The most distinctive feature of this site is a tryptophan carried on a loop of the target, a broad aromatic surface that a small protein can close around. The target is KLTH0D13068p from the yeast Lachancea, and the binder is a 64-residue minibinder. Every structure and every outcome described here is computed, not measured in a laboratory.

Target sequence: MSINSLTMQDSGVLPFLPLDGESTPYGAVLTSTAWYPLMGPGLKPNKKYEGAIRMNFKLFVTSHRLVFVNCSQGAEEEVKNIVVLYRQLVLPAGVSQPLTLEMPWIGSNYLRFAFRVLPEQTGQNGQRLNSIYTWLCDVAMEKGAPSLKDAFQLHDAIRQALADRTSAEGEAHQEEPLPLYTP

Starting binder sequence: MSLMEIYKKAHKYYSMGIYKVLKRAIENGGKFTPEEEKILKSLLKKMDELAEAYEYIKEKEERQ

Folding the sequences together gives this model.
Amino acid sequence: MSINSLTMQDSGVLPFLPLDGESTPYGAVLTSTAWYPLMGPGLKPNKKYEGAIRMNFKLFVTSHRLVFVNCSQGAEEEVKNIVVLYRQLVLPAGVSQPLTLEMPWIGSNYLRFAFRVLPEQTGQNGQRLNSIYTWLCDVAMEKGAPSLKDAFQLHDAIRQALADRTSAEGEAHQEEPLPLYTP
Amino acid sequence: MSLMEIYKKAHKYYSMGIYKVLKRAIENGGKFTPEEEKILKSLLKKMDELAEAYEYIKEKEERQ
Repeated sequence: MSINSLTMQDSGVLPFLPLDGESTPYGAVLTSTAWYPLMGPGLKPNKKYEGAIRMNFKLFVTSHRLVFVNCSQGAEEEVKNIVVLYRQLVLPAGVSQPLTLEMPWIGSNYLRFAFRVLPEQTGQNGQRLNSIYTWLCDVAMEKGAPSLKDAFQLHDAIRQALADRTSAEGEAHQEEPLPLYTP
Repeated sequence: MSLMEIYKKAHKYYSMGIYKVLKRAIENGGKFTPEEEKILKSLLKKMDELAEAYEYIKEKEERQ
């Protein structure tokens, strides 16, 4: 992921400049996040990878993407804003849905998704978030008023944006006949 | 999976957790360990939060 896909602005309703035709139906949400790769022949999570990220972000759910804005003082440190386009989401082995809501007995509920980084996104976060691995992100509500209702609402907002985006892209396609098979 | 299906799985999962803690406490003379008290308090709070989530899910489905 790269901040090159995100233009910041000082004024307006949003801290970033929307893409053409982009709406932002949900946000801002204060979140605590973890970003880590699947590694090795078994593609197992590696939360101890040196490039893994643990950071609080202000999350915006848009019609096109998830936008994670770094809201800490000294935001110029080592981690920039992160953008995940919906087309970057993937289904790793054994996972039937691109976004899951995890509900442990103790501790915050959190959302989990898997994605791949596009080659052009390996900019300023590139050595930490590279295009070599499939990455996981865990998104929890920032402490203060954690409720399961808020987690359900965030989950629902992202699910709706994914569905709406898929429908818009499907409607743009024309069904074409398959080429004839020739041995 | 629908939101209602996710809710039902969560409700069952948390309810089973509560049942297991209570069953173990009954079998152990009616005493909870400090860790079991923490787990039970958390599960009961999550059940209350699920009731709020259910109202949201039901209201949204009625608008469809």

That tryptophan is the target's W105, on a loop running from M103 to N109. Beside it lies a target helix with L148, K149, F152, Q153, D156 and R159. The binder covers both with two helices. In the starting model, binder residues Y13, Y14, I39, S42, L43 and K46 surround W105, while L3, I6, L50, A53, Y56 and K60 line the target helix. The starting binder is the first running best.

## Design 1: positions 38 and 56

Problem: Two mutations come together, K to V at position 38 and Y to H at position 56, both on the binder's second helix. K38 lies against the target's I106; Y56 covers Q153 and D156 and hydrogen-bonds to D156. Are they expected to increase the affinity of the binder for the target?

Solution: No; a decrease is expected, and the running best stays. V38 only grazes I106, and H56 trades the D156 bond for one to Q153. The smaller side chains probably cover less of the target, though the two effects can't be separated.

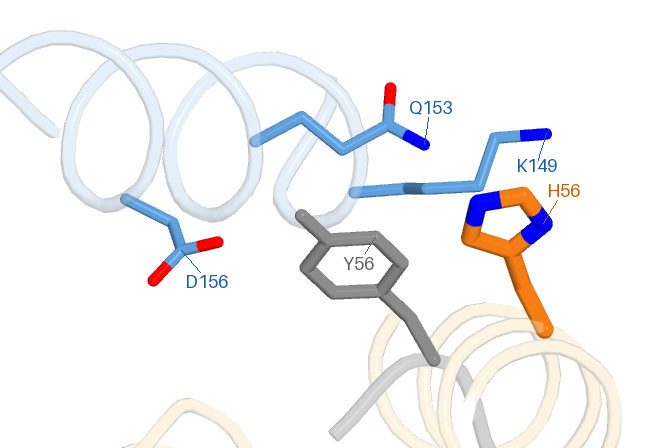
Y to H at position 56, near the target's K149, Q153 and D156, with the old side chain in gray, the new one in orange and target residues in blue. These views use one predicted model apiece and draw its polar contacts as dashes; the text goes by what most predictions agree on, which may be fewer bonds.

## Design 2: position 6

Problem: I6, on the binder's first helix, sits against the target's F152. Would I to L at position 6 disrupt binding to the target?

Solution: No, predicted binding looks undisturbed, with no gain to carry forward. L6 still covers F152 and also meets L101 and H155, while some neighboring contacts shift. The two side chains are equally greasy and the same size, which probably explains the tie.

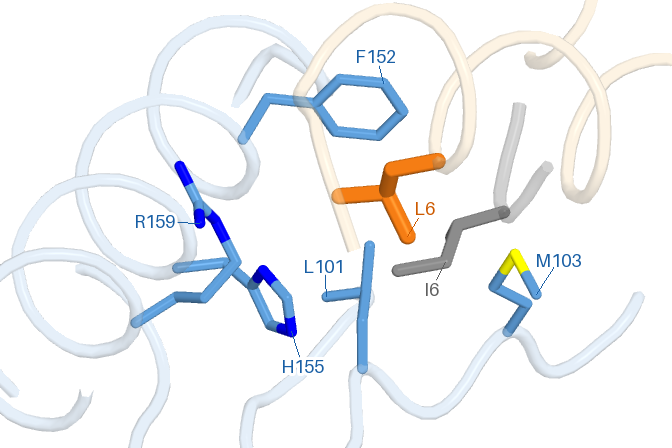
I to L at position 6, with the target's L101, M103, F152, H155 and R159.

## Design 3: positions 35 and 57

Problem: E35 has no steady contact with the target, whereas I57 rests on F152. Are E to Y at position 35 and I to G at position 57 likely to strengthen binding?

Solution: No, together they probably weaken it, and the running best stays. Y35 does find I106, but G57 touches nothing. Glycine has no side chain to offer F152, so the loss there may outweigh the new contact.

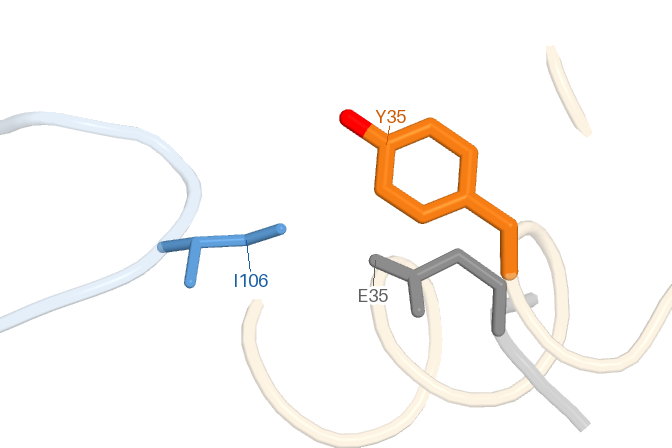
E to Y at position 35, beside the target's I106.

## Design 4: positions 52 and 60

Problem: E52 lies along the target's K149, and K60 forms a salt bridge with D156. Is the variant with E to Q at position 52 and K to E at position 60 a stronger binder than the running best?

Solution: No, it is predicted to be weaker and is dropped. Q52 loses its hold on K149, and E60 puts a negative charge close to the negative D156. Repulsion there is a likely cause, but Q52 may contribute.

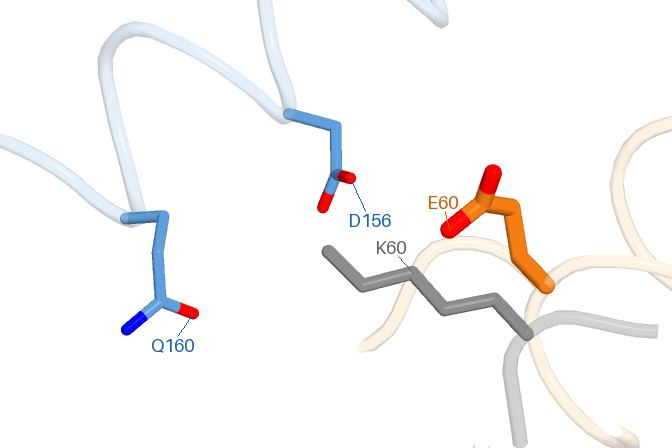
K to E at position 60, with the target's D156 and Q160.

## Design 5: positions 1 and 35

Problem: M1 hydrogen-bonds to the target's R159 through its own backbone, and E35 still touches nothing steadily. Are M to L at position 1 and E to M at position 35 expected to increase the affinity?

Solution: No; no change is expected, so the running best stands. L1 keeps the R159 bond, as it can when the backbone makes it, and M35 only brushes I106. Neither swap seems to alter much that matters.

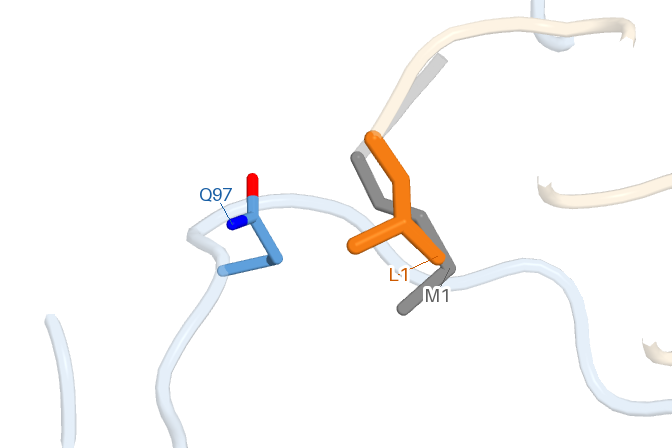
M to L at position 1, near the target's Q97.

## Design 6: positions 46 and 56

Problem: K46 reaches into the tryptophan loop, bonding to the backbone of P104 and G107 and to N109 while lying against W105. Y56 holds Q153 and D156. Would K to M at position 46 with Y to W at position 56 disrupt binding?

Solution: Yes, predicted binding is weakened, and the running best stays. W56 spreads over K149, F152, Q153 and D156, but M46 makes only slight contact with N109 and L148. Methionine's side chain can't replace lysine's hydrogen bonds, which probably costs more than W56 brings.

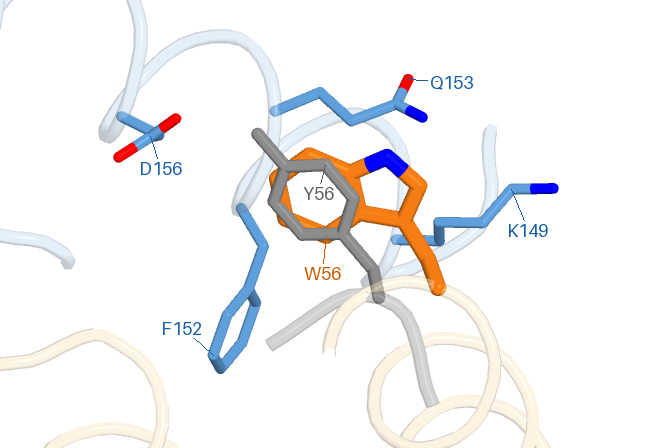
Y to W at position 56, with the target's K149, F152, Q153 and D156.

## Design 7: position 46

Problem: Now K46 changes alone, from the same running best. Is K to Y at position 46 likely to strengthen binding?

Solution: No, it probably weakens it by a large margin, and the running best stays. Y46 keeps a bond to the G107 backbone and rests on N109, but loses P104 and W105. A bulky, uncharged ring seems a poor substitute for a slim, charged chain here.

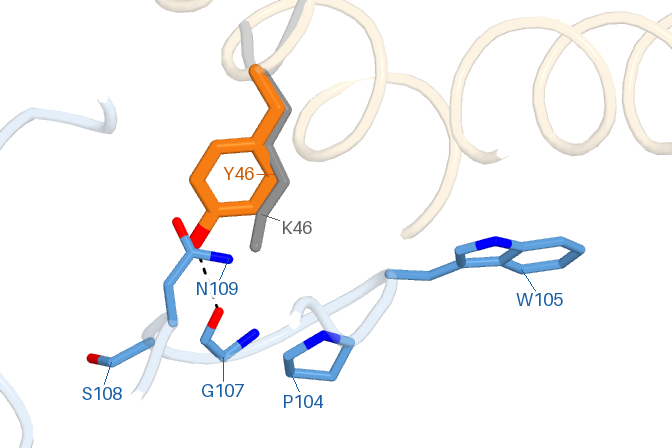
K to Y at position 46, with the target's P104, W105, G107, S108 and N109.

## Design 8: positions 3 and 49

Problem: L3 lies against the target's D156 and R159. E49, in the second helix, touches L148 and bonds to its backbone. Is the variant with L to K at position 3 and E to P at position 49 a stronger binder than the running best?

Solution: No, it is predicted to be far weaker and is set aside. The model settles on no trustworthy placement, so there are no new contacts to interpret. Proline tends to break helices, which makes P49 a plausible culprit, though K3 isn't cleared.

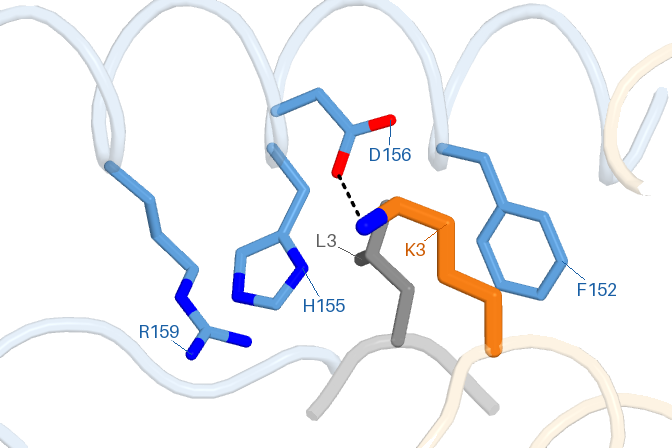
L to K at position 3, with the target's F152, H155, D156 and R159.

## Design 9: positions 42 and 43

Problem: S42 hydrogen-bonds to the backbone of W105, and L43 presses on the same residue. Are S to R at position 42 and L to I at position 43 expected to increase the affinity?

Solution: No; a large decrease is expected, and the running best remains. Again the model gives no reliable pose. Arginine is far larger than serine and may not fit so close to W105, but the pair was never split.

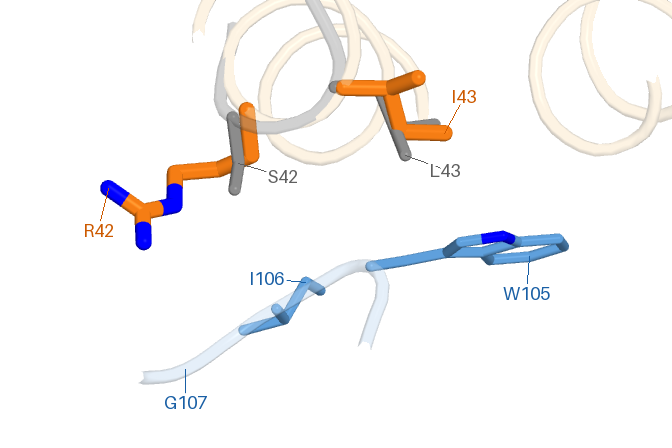
S to R at position 42 and L to I at position 43, by the target's W105, I106 and G107.

## Design 10: positions 27 and 53

Problem: E27 makes no steady contact with the target, while the small A53 sits on F152. Would E to A at position 27 with A to V at position 53 disrupt binding?

Solution: No, together they are predicted to enhance it, and this becomes the running best. A27 still touches nothing; V53 meets L148 and K149 as well as F152. The larger greasy side chain probably helps, but E27A can't be ruled out as a contributor.

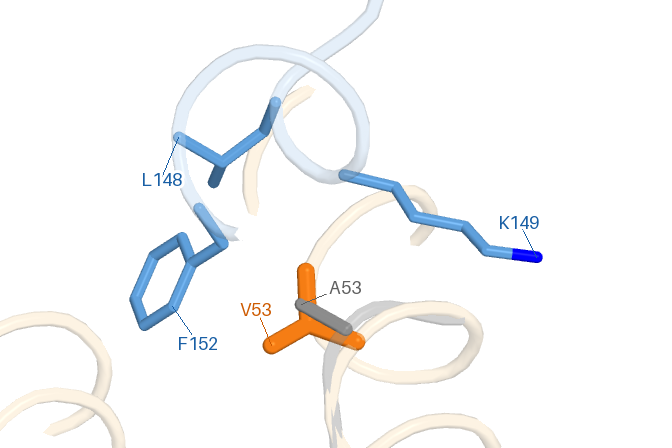
A to V at position 53, against the target's L148, K149 and F152.

## Design 11: position 46

Problem: In the new running best, K46 bonds to the G107 backbone and to N109. Is K to E at position 46 likely to strengthen binding?

Solution: No, it probably weakens it greatly, and the running best stays. E46 keeps N109 but loses G107. The reversed charge and the missing bond are both plausible reasons.

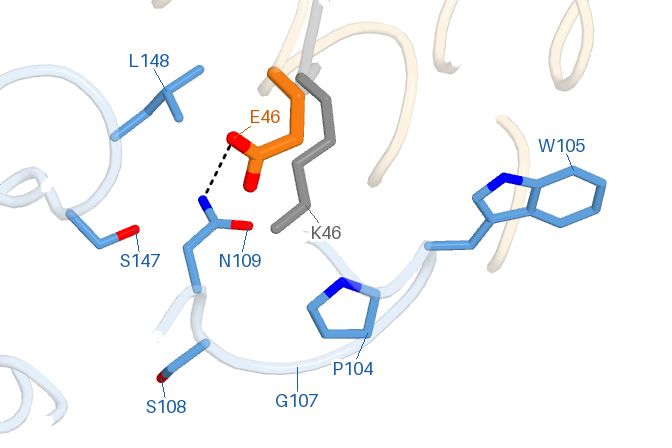
K to E at position 46, with the target's P104, W105, G107, S108, N109, S147 and L148.

## Design 12: position 13

Problem: Y13 rests on the target's M103 and W105 and hydrogen-bonds to W105. Is the Y to H variant at position 13 a stronger binder than the running best?

Solution: Yes, it is predicted to be stronger, and it becomes the running best. H13 still covers M103 and W105, and its bond now goes to the M103 backbone. Histidine is smaller yet still aromatic and polar, which may suit this spot better.

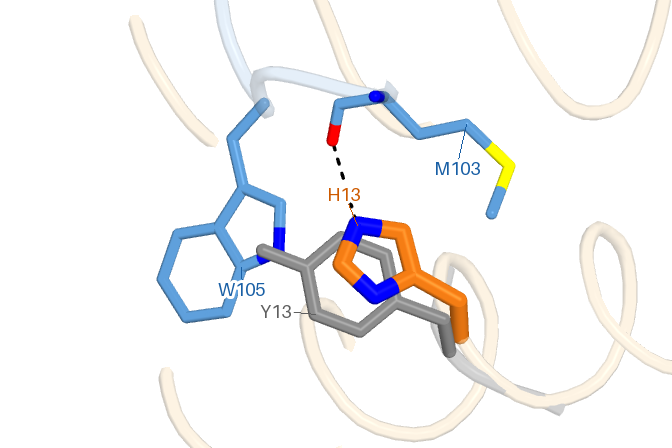
Y to H at position 13, with the target's M103 and W105.

## Design 13: positions 3 and 56

Problem: L3 now lies on F152 and D156, and Y56 on Q153 alone. Are L to N at position 3 and Y to W at position 56 expected to increase the affinity?

Solution: Yes, an increase is expected, and the pair is carried forward. N3 hydrogen-bonds to D156, while W56 covers K149, F152, Q153 and D156. A polar partner for D156 and a wider aromatic surface could each help; their shares are unknown.

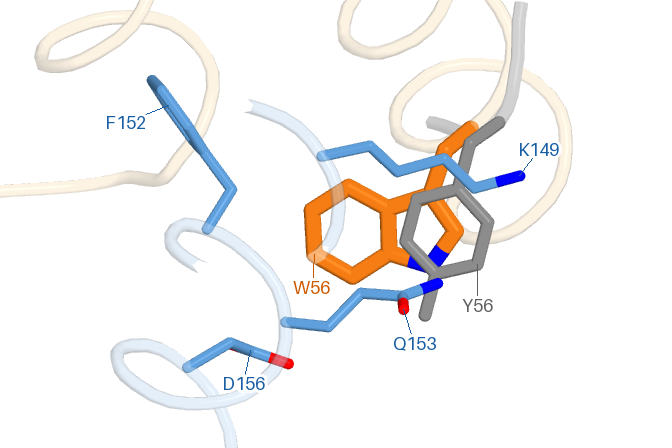
Y to W at position 56, with the target's K149, F152, Q153 and D156.

## Design 14: position 14

Problem: Y14 sits on M103 and W105 and hydrogen-bonds to N109. Would Y to W at position 14 disrupt binding?

Solution: No, predicted binding looks undisturbed, and the running best is kept. W14 gives up W105 and the N109 bond, but bonds to the backbone of M103 and P104 and touches L148. Gains and losses appear to cancel.

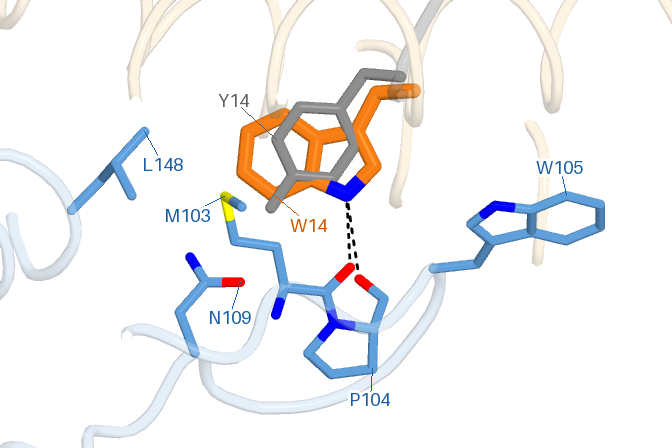
Y to W at position 14, with the target's M103, P104, W105, N109 and L148.

## Design 15: positions 7 and 53

Problem: Y7 only skims F152, whereas V53 covers L148, K149 and F152. Are Y to K at position 7 and V to F at position 53 likely to strengthen binding?

Solution: No, they probably weaken it severely, and the running best stays. K7 touches nothing steadily, and F53 keeps only F152. The phenyl ring may be too big for this place, though K7 could share the blame.

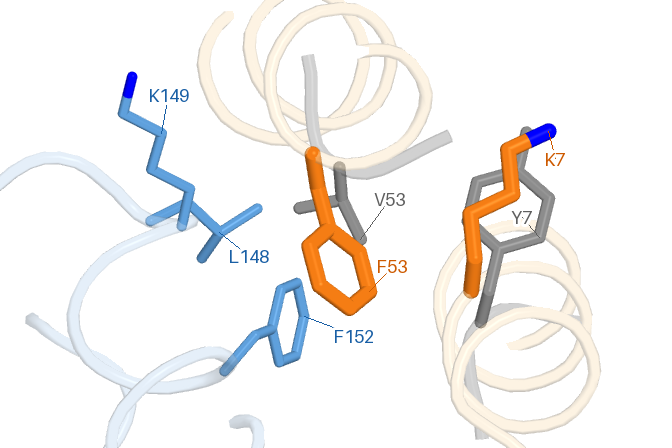
Y to K at position 7 and V to F at position 53, with the target's L148, K149 and F152.

## Design 16: position 7

Problem: Position 7 is now tested alone, with Y7 still just grazing F152. Is the Y to L variant a stronger binder than the running best?

Solution: No, the two are predicted to be equivalent, so the running best holds. L7 makes the same faint contact with F152. With so little contact to begin with, the swap probably has little to change.

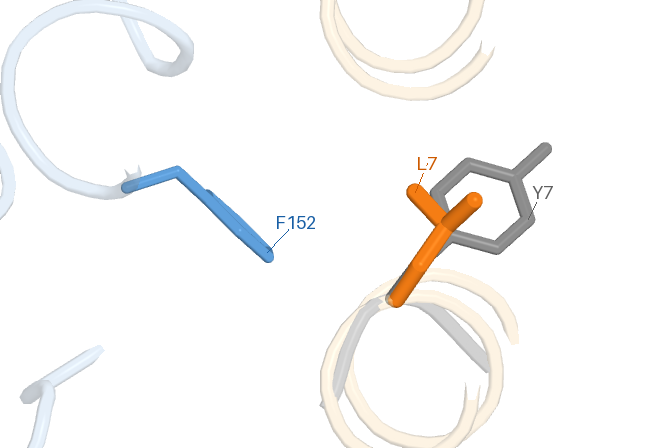
Y to L at position 7, near the target's F152.

## Design 17: position 56

Problem: W56 spans K149, F152, Q153 and D156. Is W to D at position 56 expected to increase the affinity?

Solution: No; a decrease is expected, and the running best stays. D56 reaches only K149. Opposite charges may attract there, but that doesn't seem to repay the loss of a large aromatic surface.

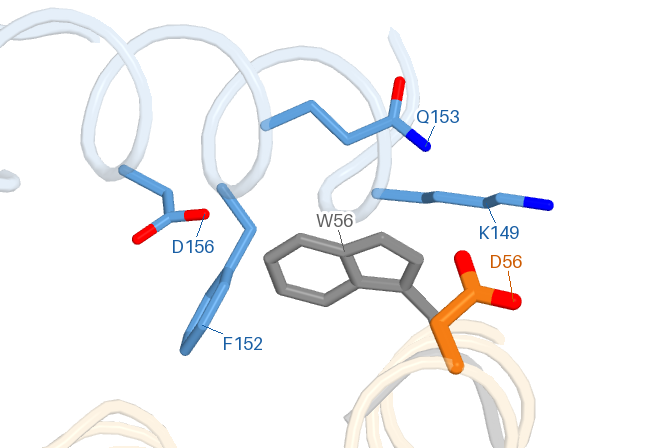
W to D at position 56, with the target's K149, F152, Q153 and D156.

## Design 18: positions 14 and 56

Problem: Y14 holds M103, W105 and N109, and W56 covers its stretch of the target helix. Would Y to L at position 14 with W to Y at position 56 disrupt binding?

Solution: No, predicted binding looks undisturbed, and the running best stays. L14 barely meets M103 and L148, but Y56 gains a hydrogen bond to D156 and keeps F152 and Q153. That bond may offset part of what is lost.

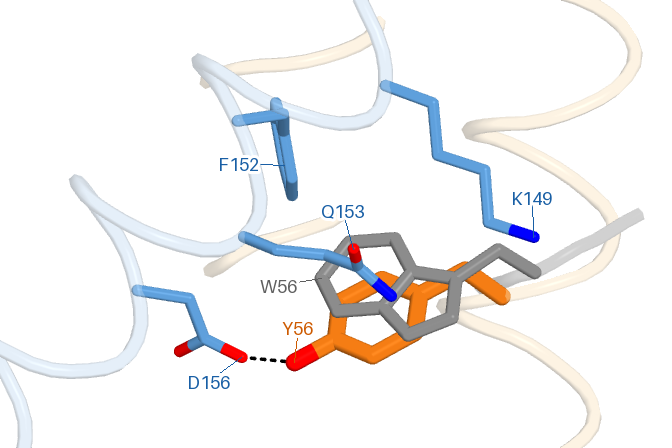
W to Y at position 56, with the target's K149, F152, Q153 and D156.

## The overall best

The best design is the one from design 13. It carries L3N, Y13H, E27A, A53V and Y56W, and is predicted to bind far better than the start.

Final binder sequence: MSNMEIYKKAHKHYSMGIYKVLKRAIANGGKFTPEEEKILKSLLKKMDELAEVYEWIKEKEERQ

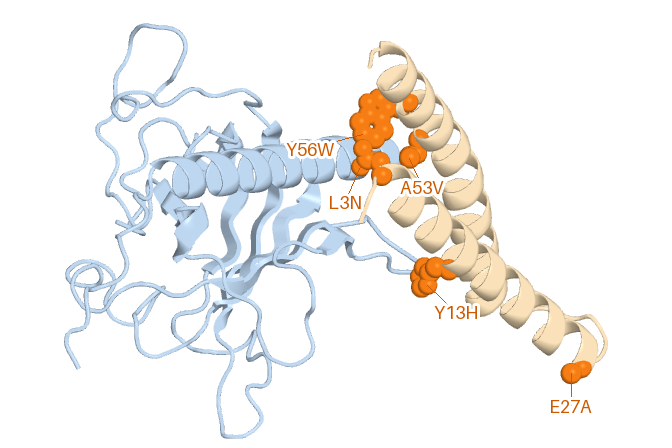
The whole final complex, with the target in pale blue, the binder in pale orange and the changed side chains as orange spheres.

## What this target wants from a binder

Around the target's W105 loop, the predictions favor lysine at position 46 most clearly: Y and E each fail badly there on their own, and M does poorly alongside another mutation. Histidine is favored over tyrosine at 13. Position 14 is forgiving, since W is tolerated alone and L in company. S42 and L43 are best left in place, although they were only tested together.

Along the target helix, position 56 favors a broad aromatic. W and Y look similar, D is worse, and H was worse in a pair. Position 53 seems to want a mid-sized greasy residue, with V favored over A and F, always with a second mutation present. I or L serves at 6, and position 7 accepts Y or L.

Near D156, the predictions lean toward N at 3 and a positive charge at 60, both judged from paired mutations. What to avoid is negative charge facing D156, lost hydrogen bonds at the W105 loop and, more tentatively, proline within the second helix.